Designing a nanobody against a DUF1064 protein

The surface this nanobody covers combines the end of a helix, exposed loops and neighboring strands, with greasy and charged side chains close together. It belongs to a DUF1064 domain-containing protein from Sphingomonadales, whose sequence here may be just one domain. Every structure and binding effect below is inferred by computation, and none is measured.

Target: MNGHIHDSRKEARRCNDLHILQSAGAIIGLRNQPRYDFHIAGRPVRMGNGQCARVTLDFAYFEIPGERAVAEDVKGRSKLADSRDWPLRRAIFKALYPEIELREIR

Starting nanobody: QVQLQESGGGLVQPGGSLRLSCAASGSSERIYSMGWYRQVPGKERELVATIDDDGDINFADSARGRFTISRGNAKNTVYLQMNNLKPEDTAVYYCWSVGDSSPQRLTWGQGTQVTVSS

In silico complex, binder last:
């Protein structure tokens, strides 16, 4: 409960900053909570419980000019327990989407 | 693969209106965001407007107050209503989108010409 409040505050500030950048034309395609379900060779990567392995990040957008794809994860204290799988999920995300620049916002 | 098809461009007198349409087809993927860019010959492309799947709308300053953007629900279509058109709005208007099957890149339409001239 308390960890969500802290994460929400940092995320809310970053969201506001990103909306300012989008209004100024510096980024486009801003999305909240993008979900990336993992597929290898067209097939979903399923966990033992049958669910598709995935990562959900905080924001995604494209930088202008150049259309560089960016995905952001805003780090906070309250995400420490969730980060047990993060190194693996991060590695899989980067392998599947090498053209997306992953930024960890501290 | 998503394909974007634009329509609605044309010749119009100053002060007139046009409605551009862009339809996404060729895939049943979810389209996260759609929008419009325009390019005046000899100049860089500029953003006109965006609309995401949550309904958030953003306009470039040059379009704010005169243009509106909307989307058809389940049809993955975006509309740009352009009112009080000026000669400075003359450009090729490009639709763009980003969807969940290739989230690392934008998809662009072929462009539709808008000409505002007396």
């Amino acid at each position: 409960m308390n960890g969500h409040i802290h994460d929400s505050r940092k995320e809310a500030r970053r969201c506001n900053d990103l909306h300012i950048l989008q209004s100024a034309g510096a980024i486009i395609g801003l999305r909240n909570q993008p979900r990336y379900d993992f597929h290898i060779a067209g097939r979903p990567v399923r966990m033992g419980n049958g669910q598709c392995a995935r990562v959900t990040l905080d924001f995604a957008y494209f930088e202008i000019p150049g259309e560089r794809a960016v995905a952001e994860d805003v780090k906070g204290r309250s995400k420490l327990a969730d980060s047990r799988d993060w190194p693996l999920r991060r590695a899989i995300f980067k392998a599947l989407y090498p053209e997306i620049e992953l930024r960890e916002i501290r | 693969q998503v394909q974007l098809q634009e329509s609605g461009g044309g010749l119009v007198q100053p002060g007139g209106s046009l409605r551009l349409s862009c339809a996404a087809s060729g895939s049943s993927e979810r389209i996260y965001s759609m929008g419009w860019y325009r390019q005046v010959p000899g100049k860089e492309r500029e953003l006109v407007a965006t609309i995401d799947d949550d309904g958030d709308i953003n306009f470039a300053d040059s379009a704010r107050g005169r243009f509106t953007i909307s989307r058809g629900n389940a049809k993955n279509t975006v509309y740009l209503q352009m009112n009080n058109l000026k000669p400075e709005d003359t450009a090729v208007y490009y639709c763009w989108s980003v969807g969940d099957s290739s989230p690392q890149r934008l998809t662009w339409g072929q462009g539709t010409q808008v000409t505002v001239s007396s």

Numbering is sequential along each chain, with no antibody scheme. In each round, a script makes substitutions in the incumbent, the best design so far.

Round 1. What comes of Thr50Ile and Pro103Glu? In CDR2, Thr50 grazes target Gln22, while Pro103 in CDR3 rests on target Tyr36 and Tyr97.

Result: The pair is predicted to be neutral, and the incumbent stays. The pose shifts, with Ile50 settling against Gln22 and Glu103 finding no lasting partner. Gains and losses may cancel.

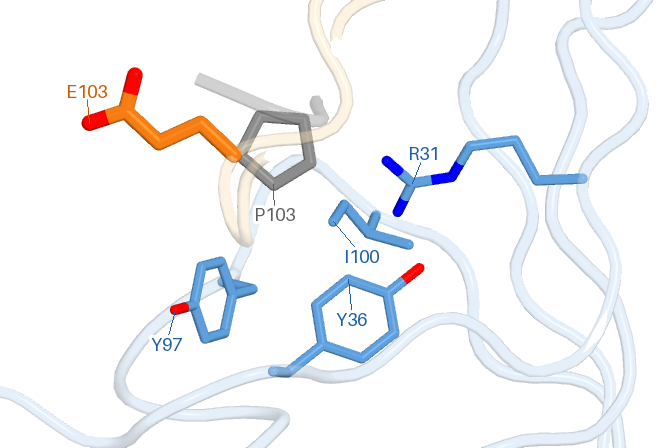
Pro103Glu near target Tyr36 and Tyr97, with the old side chain gray, the new one orange and target residues blue. These views use one predicted model apiece and draw its polar contacts as dashes; a bond that most other predictions lack is treated as absent in the text.

Round 2. How do Ser33Asn and Asp52Trp fare? CDR1's Ser33 brushes target Gly29, Leu30 and Arg31, and CDR2's Asp52 brushes Leu30.

Result: Predicted affinity decreases sharply. Trp52 lies against Leu30 and Arg31, while Asn33 only skims Gly29. The larger side chains may crowd this target loop.

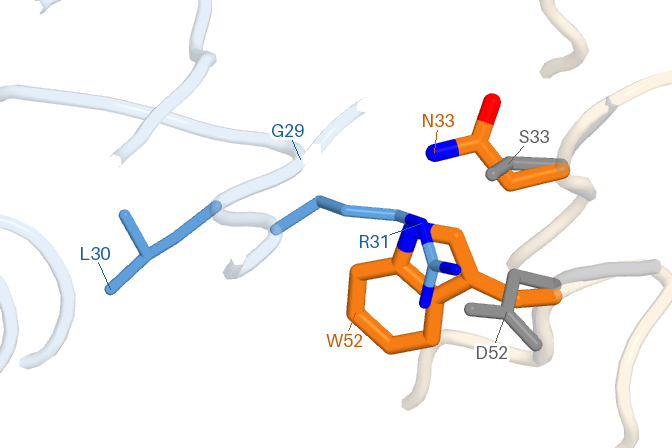
Asp52Trp and Ser33Asn beside target Gly29, Leu30 and Arg31, with the old binder overlaid on the new pose.

Round 3. What about Phe59Leu, Trp96Arg and Arg105Ala? Phe59 in CDR2 grazes target Ser23. In CDR3, Trp96 covers target Ile28 and Gly29, and Arg105 forms a salt bridge with target Glu99.

Result: The set is expected to hurt badly, and no reliable binding pose emerges. Replacing an aromatic ring with a charge against greasy Ile28 is a plausible cause, though it is not tested alone.

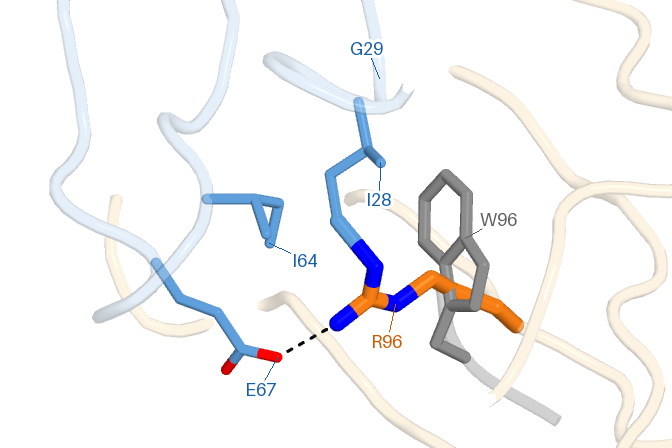
Trp96Arg with target Ile28, Gly29, Ile64 and Glu67.

Round 4. What do Thr50Ser and Arg105Lys do? Thr50 has light contact with target Gln22, and Arg105 pairs with target Glu99.

Result: They are predicted to be tolerated, without displacing the incumbent. Ser50 still grazes Gln22, and Lys105 leaves Glu99 to brush target Phe62. The salt bridge appears dispensable.

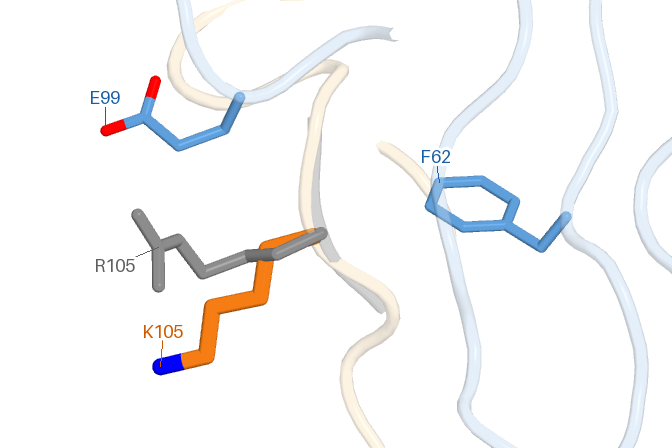
Arg105Lys with target Phe62 and Glu99.

Round 5. Where do Asp56Gly and Pro103Asn lead? CDR2's Asp56 skims target His19, and Pro103 lies on target Tyr36 and Tyr97.

Result: Predicted affinity is essentially unchanged, so the incumbent remains. Gly56 has no stable contact, and Asn103 only brushes Tyr97. In a shifted pose, binder Gln104 hydrogen-bonds to Tyr36, perhaps compensating.

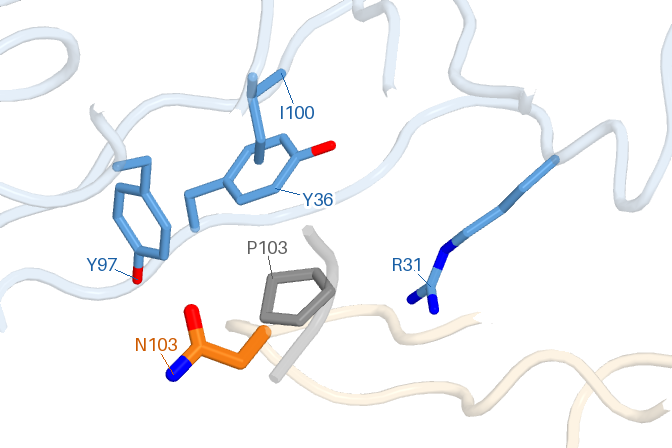
Pro103Asn near target Arg31, Tyr36 and Tyr97.

Round 6. How about Tyr32Phe with Gln104Arg? Tyr32 in CDR1 leans on target Arg31, and Gln104 in CDR3 on target Glu99 and Ile100.

Result: This pair is predicted to improve binding and becomes the incumbent. Phe32 meets target Leu30 and Arg31, while Arg104 moves onto Arg31 and Phe62. The shifted pose gives binder Asp100 a salt bridge to Arg31 and separates binder Arg30 from the like-charged target Arg35. Either rearrangement could contribute.

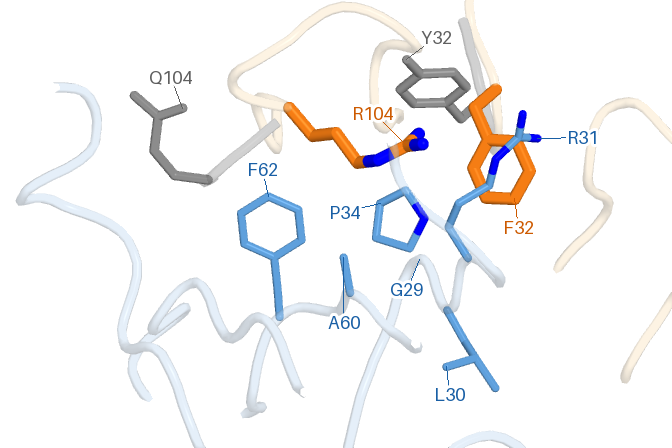
Gln104Arg and Tyr32Phe near target Leu30, Arg31 and Phe62, with the old binder overlaid on the new pose.

Round 7. What follows from Asn58Ile, Asp100Glu and Arg104Leu? CDR2's Asn58 now grazes target Gln22 and Ser23. Asp100 pairs with target Arg31, and Arg104 lies against Arg31 and Phe62.

Result: Predicted affinity increases, and all three are carried forward. Ile58 nestles against Gln22 and Ser23, Glu100 trades the salt bridge for a backbone hydrogen bond to Arg31, and Leu104 fits among target Arg31, Ala60 and Phe62. Leucine probably suits this largely nonpolar spot, and it removes a positive charge beside Arg31, but the credit is shared.

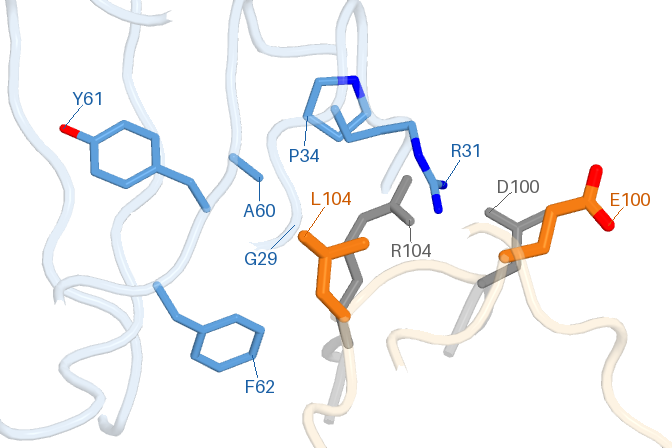
Arg104Leu and Asp100Glu with target Arg31, Ala60 and Phe62.

Round 8. What happens with Phe32Leu and Ser102Arg? Phe32 rests on target Arg31, and CDR3's Ser102 on target Tyr36.

Result: The combination is predicted to be highly damaging. The nanobody adopts a different pose, in which Leu32 still meets Arg31 but Arg102 hydrogen-bonds to the backbone of target His39 and Leu96. These bonds seemingly fail to repay the loss of the earlier fit.

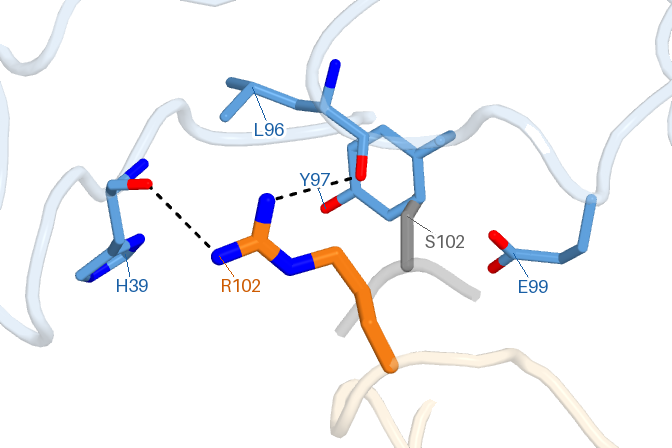
Ser102Arg near target His39, Leu96 and Tyr97, with the old binder overlaid on the new pose.

Round 9. How do Glu100Arg, Ser102Asn and Arg105Tyr compare? Glu100 has its backbone bond to target Arg31, Ser102 touches target Tyr36, and Arg105 now only skims target Phe62.

Result: They are predicted to impair binding. Asn102 spreads over target Pro34, Arg35 and Tyr36, bonding to the Arg35 backbone, and Tyr105 remains peripheral. Arg100 keeps the backbone bond but puts positive charge beside Arg31, so repulsion may outweigh the gains.

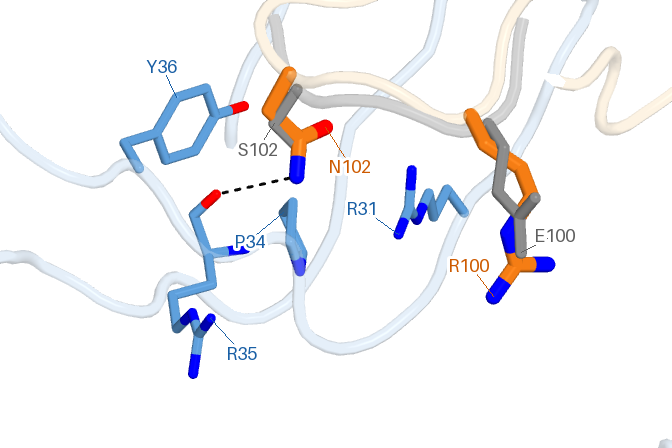
Ser102Asn and Glu100Arg with target Arg31, Pro34, Arg35 and Tyr36.

Round 10. What is the effect of Glu29Phe and Leu104Arg? Glu29 in CDR1 has no regular partner, and Leu104 sits among target Arg31, Ala60 and Phe62.

Result: Predicted affinity decreases steeply. Phe29 finds no partner either. Arg104 retains Phe62 and bonds to the target Gly29 backbone, but the pose shifts and binder Glu100 loses its bond to Arg31. Arginine probably fits here less well than leucine.

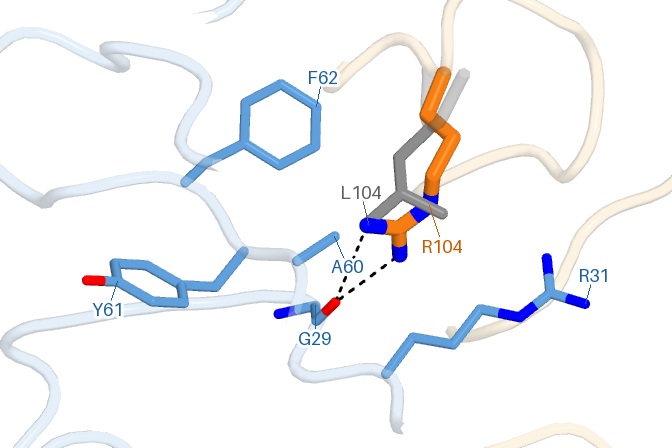
Leu104Arg near target Gly29, Arg31, Ala60 and Phe62.

Round 11. What do Asp56Ser and Ser102Leu bring? Asp56 now has no lasting contact, and Ser102 rests on target Tyr36.

Result: The pair is predicted to be beneficial and gives a new incumbent. Ser56 stays clear of the target, while Leu102 covers Pro34, Arg35 and Tyr36. Nonpolar packing against the proline and tyrosine rings is the likelier explanation, though neither substitution is isolated.

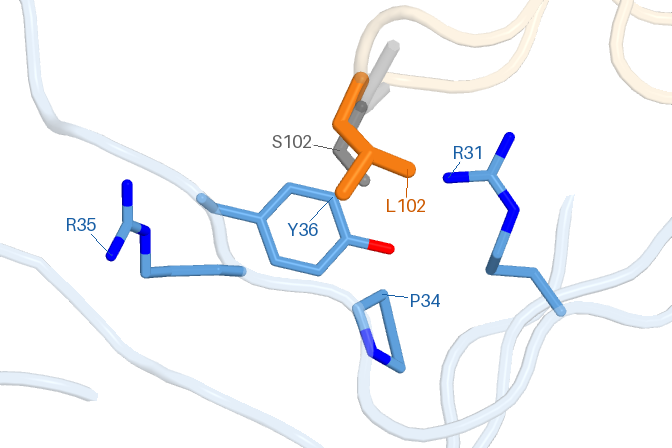
Ser102Leu with target Pro34, Arg35 and Tyr36.

Round 12. And Ile58Val with Glu100Met? Ile58 lies against target Gln22 and Ser23, and Glu100 has its backbone bond to target Arg31.

Result: The effect is predicted to be neutral, leaving the incumbent in place. The shorter Val58 keeps only Ser23. Met100 preserves the backbone bond, suggesting that a negative charge is optional here.

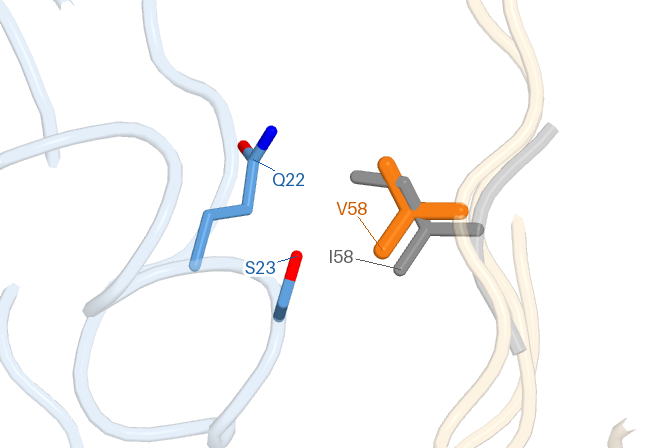
Ile58Val beside target Gln22 and Ser23.

Round 13. What comes of Pro103Val and Leu104Arg? Pro103 leans on target Tyr97, and Leu104 on target Arg31, Ala60 and Phe62.

Result: This is predicted to be strongly deleterious. Val103 keeps Tyr97, but Arg104 loses Ala60 and brings its charge close to Arg31, while binder Leu102 slips off target Pro34. As in round 10, leucine looks the better match.

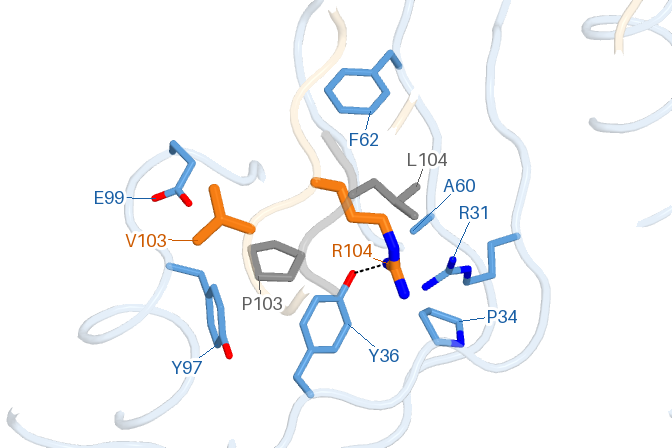
Leu104Arg and Pro103Val near target Arg31, Ala60, Phe62 and Tyr97.

Round 14. How do Phe32Leu, Pro103Glu and Leu104Val fare together? Phe32 meets target Arg31, Pro103 meets Tyr97, and Leu104 occupies the spot by Ala60 and Phe62.

Result: They are expected to hurt considerably. The pose shifts: Leu32 stays on Arg31, Glu103 has no stable partner, and Val104 moves to target Tyr97 and Ile100. Several framework contacts vanish too. Valine may be too short for leucine's place.

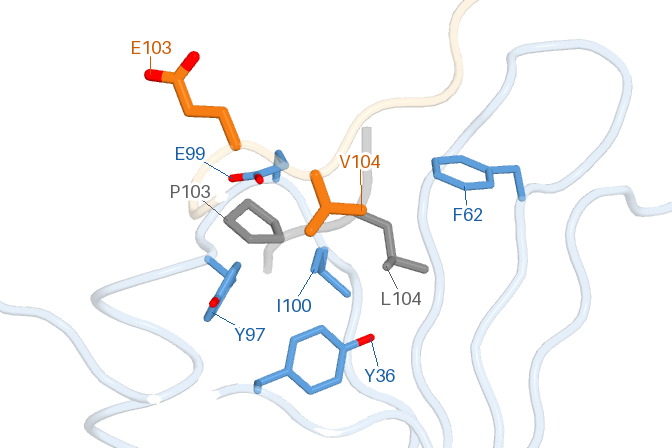
Leu104Val and Pro103Glu near target Phe62, Tyr97 and Ile100, with the old binder overlaid on the new pose.

Round 15. What about Leu104Tyr, Arg105Gln and Leu106Phe? Leu104 contacts target Arg31, Ala60 and Phe62, Arg105 brushes Phe62, and CDR3's Leu106 sits against target Ile28, Phe62 and Glu67.

Result: Predicted affinity decreases. Gln105 and Phe106 keep their predecessors' partners, but Tyr104 leaves Ala60 and Phe62 for target Pro34, Arg35 and Tyr36, and binder Glu100 loses its backbone bond. The tyrosine may be too bulky for leucine's spot.

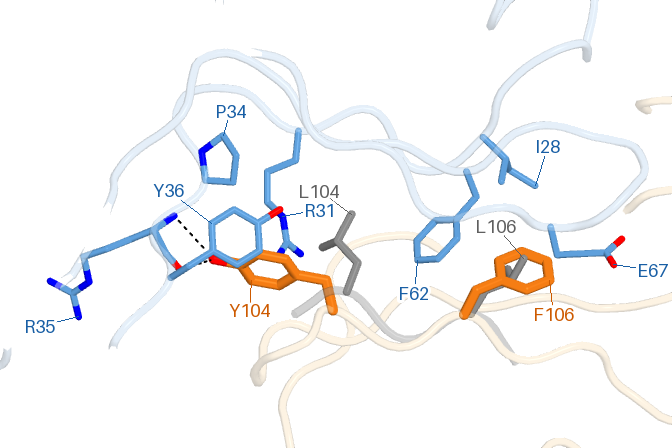
Leu104Tyr and Leu106Phe with target Ile28, Arg31, Tyr36 and Phe62.

Round 16. Where do Glu100Gln and Pro103Tyr lead? Glu100 has its backbone bond to target Arg31, and Pro103 rests on target Tyr97.

Result: The pair is predicted to impair binding severely. Gln100 merely grazes Arg31, Tyr103 has no lasting contact, and binder Leu102 loses target Pro34. Proline's rigidity may support this version of CDR3, although replacements were tolerated in the starting design.

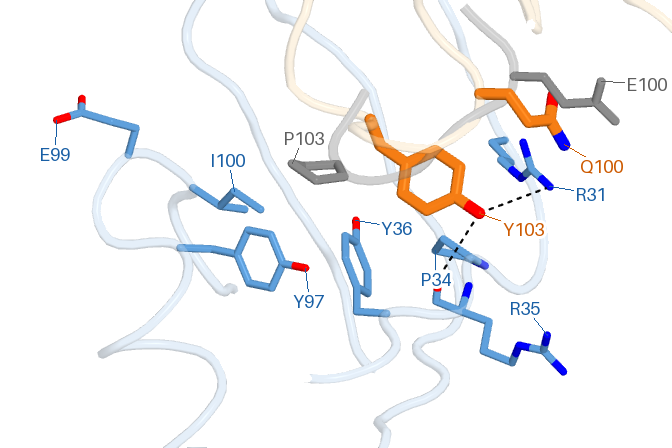
Pro103Tyr and Glu100Gln near target Arg31, Pro34 and Tyr97.

Round 17. What do Phe32Tyr and Leu106Ile do? Phe32 lies on target Arg31, and Leu106 on target Ile28, Phe62 and Glu67.

Result: They are predicted to be very damaging. Tyr32 keeps Arg31, Ile106 loses Glu67, and binder Leu47 leaves target Ser23. These modest contact changes do not readily explain so large a drop.

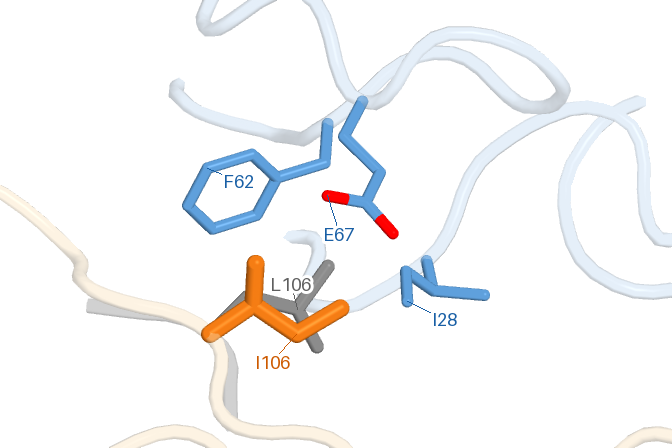
Leu106Ile with target Ile28, Phe62 and Glu67.

The best design is the one from round 11, carrying Tyr32Phe, Asp56Ser, Asn58Ile, Asp100Glu, Ser102Leu and Gln104Leu. It is predicted to bind far better than the starting nanobody, with a confidently modelled interface.

Final nanobody: QVQLQESGGGLVQPGGSLRLSCAASGSSERIFSMGWYRQVPGKERELVATIDDDGSIIFADSARGRFTISRGNAKNTVYLQMNNLKPEDTAVYYCWSVGESLPLRLTWGQGTQVTVSS

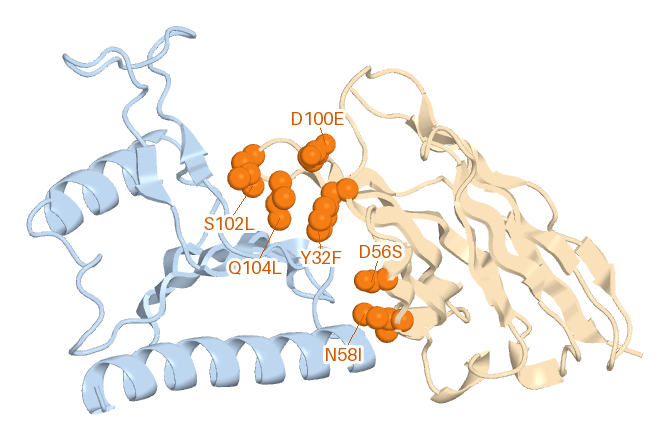
The final complex, with the target pale blue, the binder pale orange and side chains that differ from the start as orange spheres.

For this target, the predictions favor a CDR3 with well-fitted nonpolar side chains: Leu102 on target Pro34, Arg35 and Tyr36, Pro103 on Tyr97, Leu104 among Arg31, Ala60 and Phe62, and Leu106 against Ile28, Phe62 and Glu67. Binder Gly99 and Glu100 make backbone hydrogen bonds with target Arg31, and methionine also appears acceptable at 100.

Around that core, they favor phenylalanine at binder position 32 against target Arg31, and isoleucine or valine at 58 by target Ser23. Binder Trp96 and the framework's Tyr37 and Trp108 surround target Ile28, with Tyr37 hydrogen-bonding to the target Gly25 backbone and Trp108 to Glu67.

The predictions argue against positive charge at binder positions 100 and 104 near target Arg31, arginine at 96 or 102, extra bulk at 33 and 52, and replacing Phe32, Leu104 or Leu106, even with similar residues. Because substitutions always come in groups, each preference is an inference from their combined effects.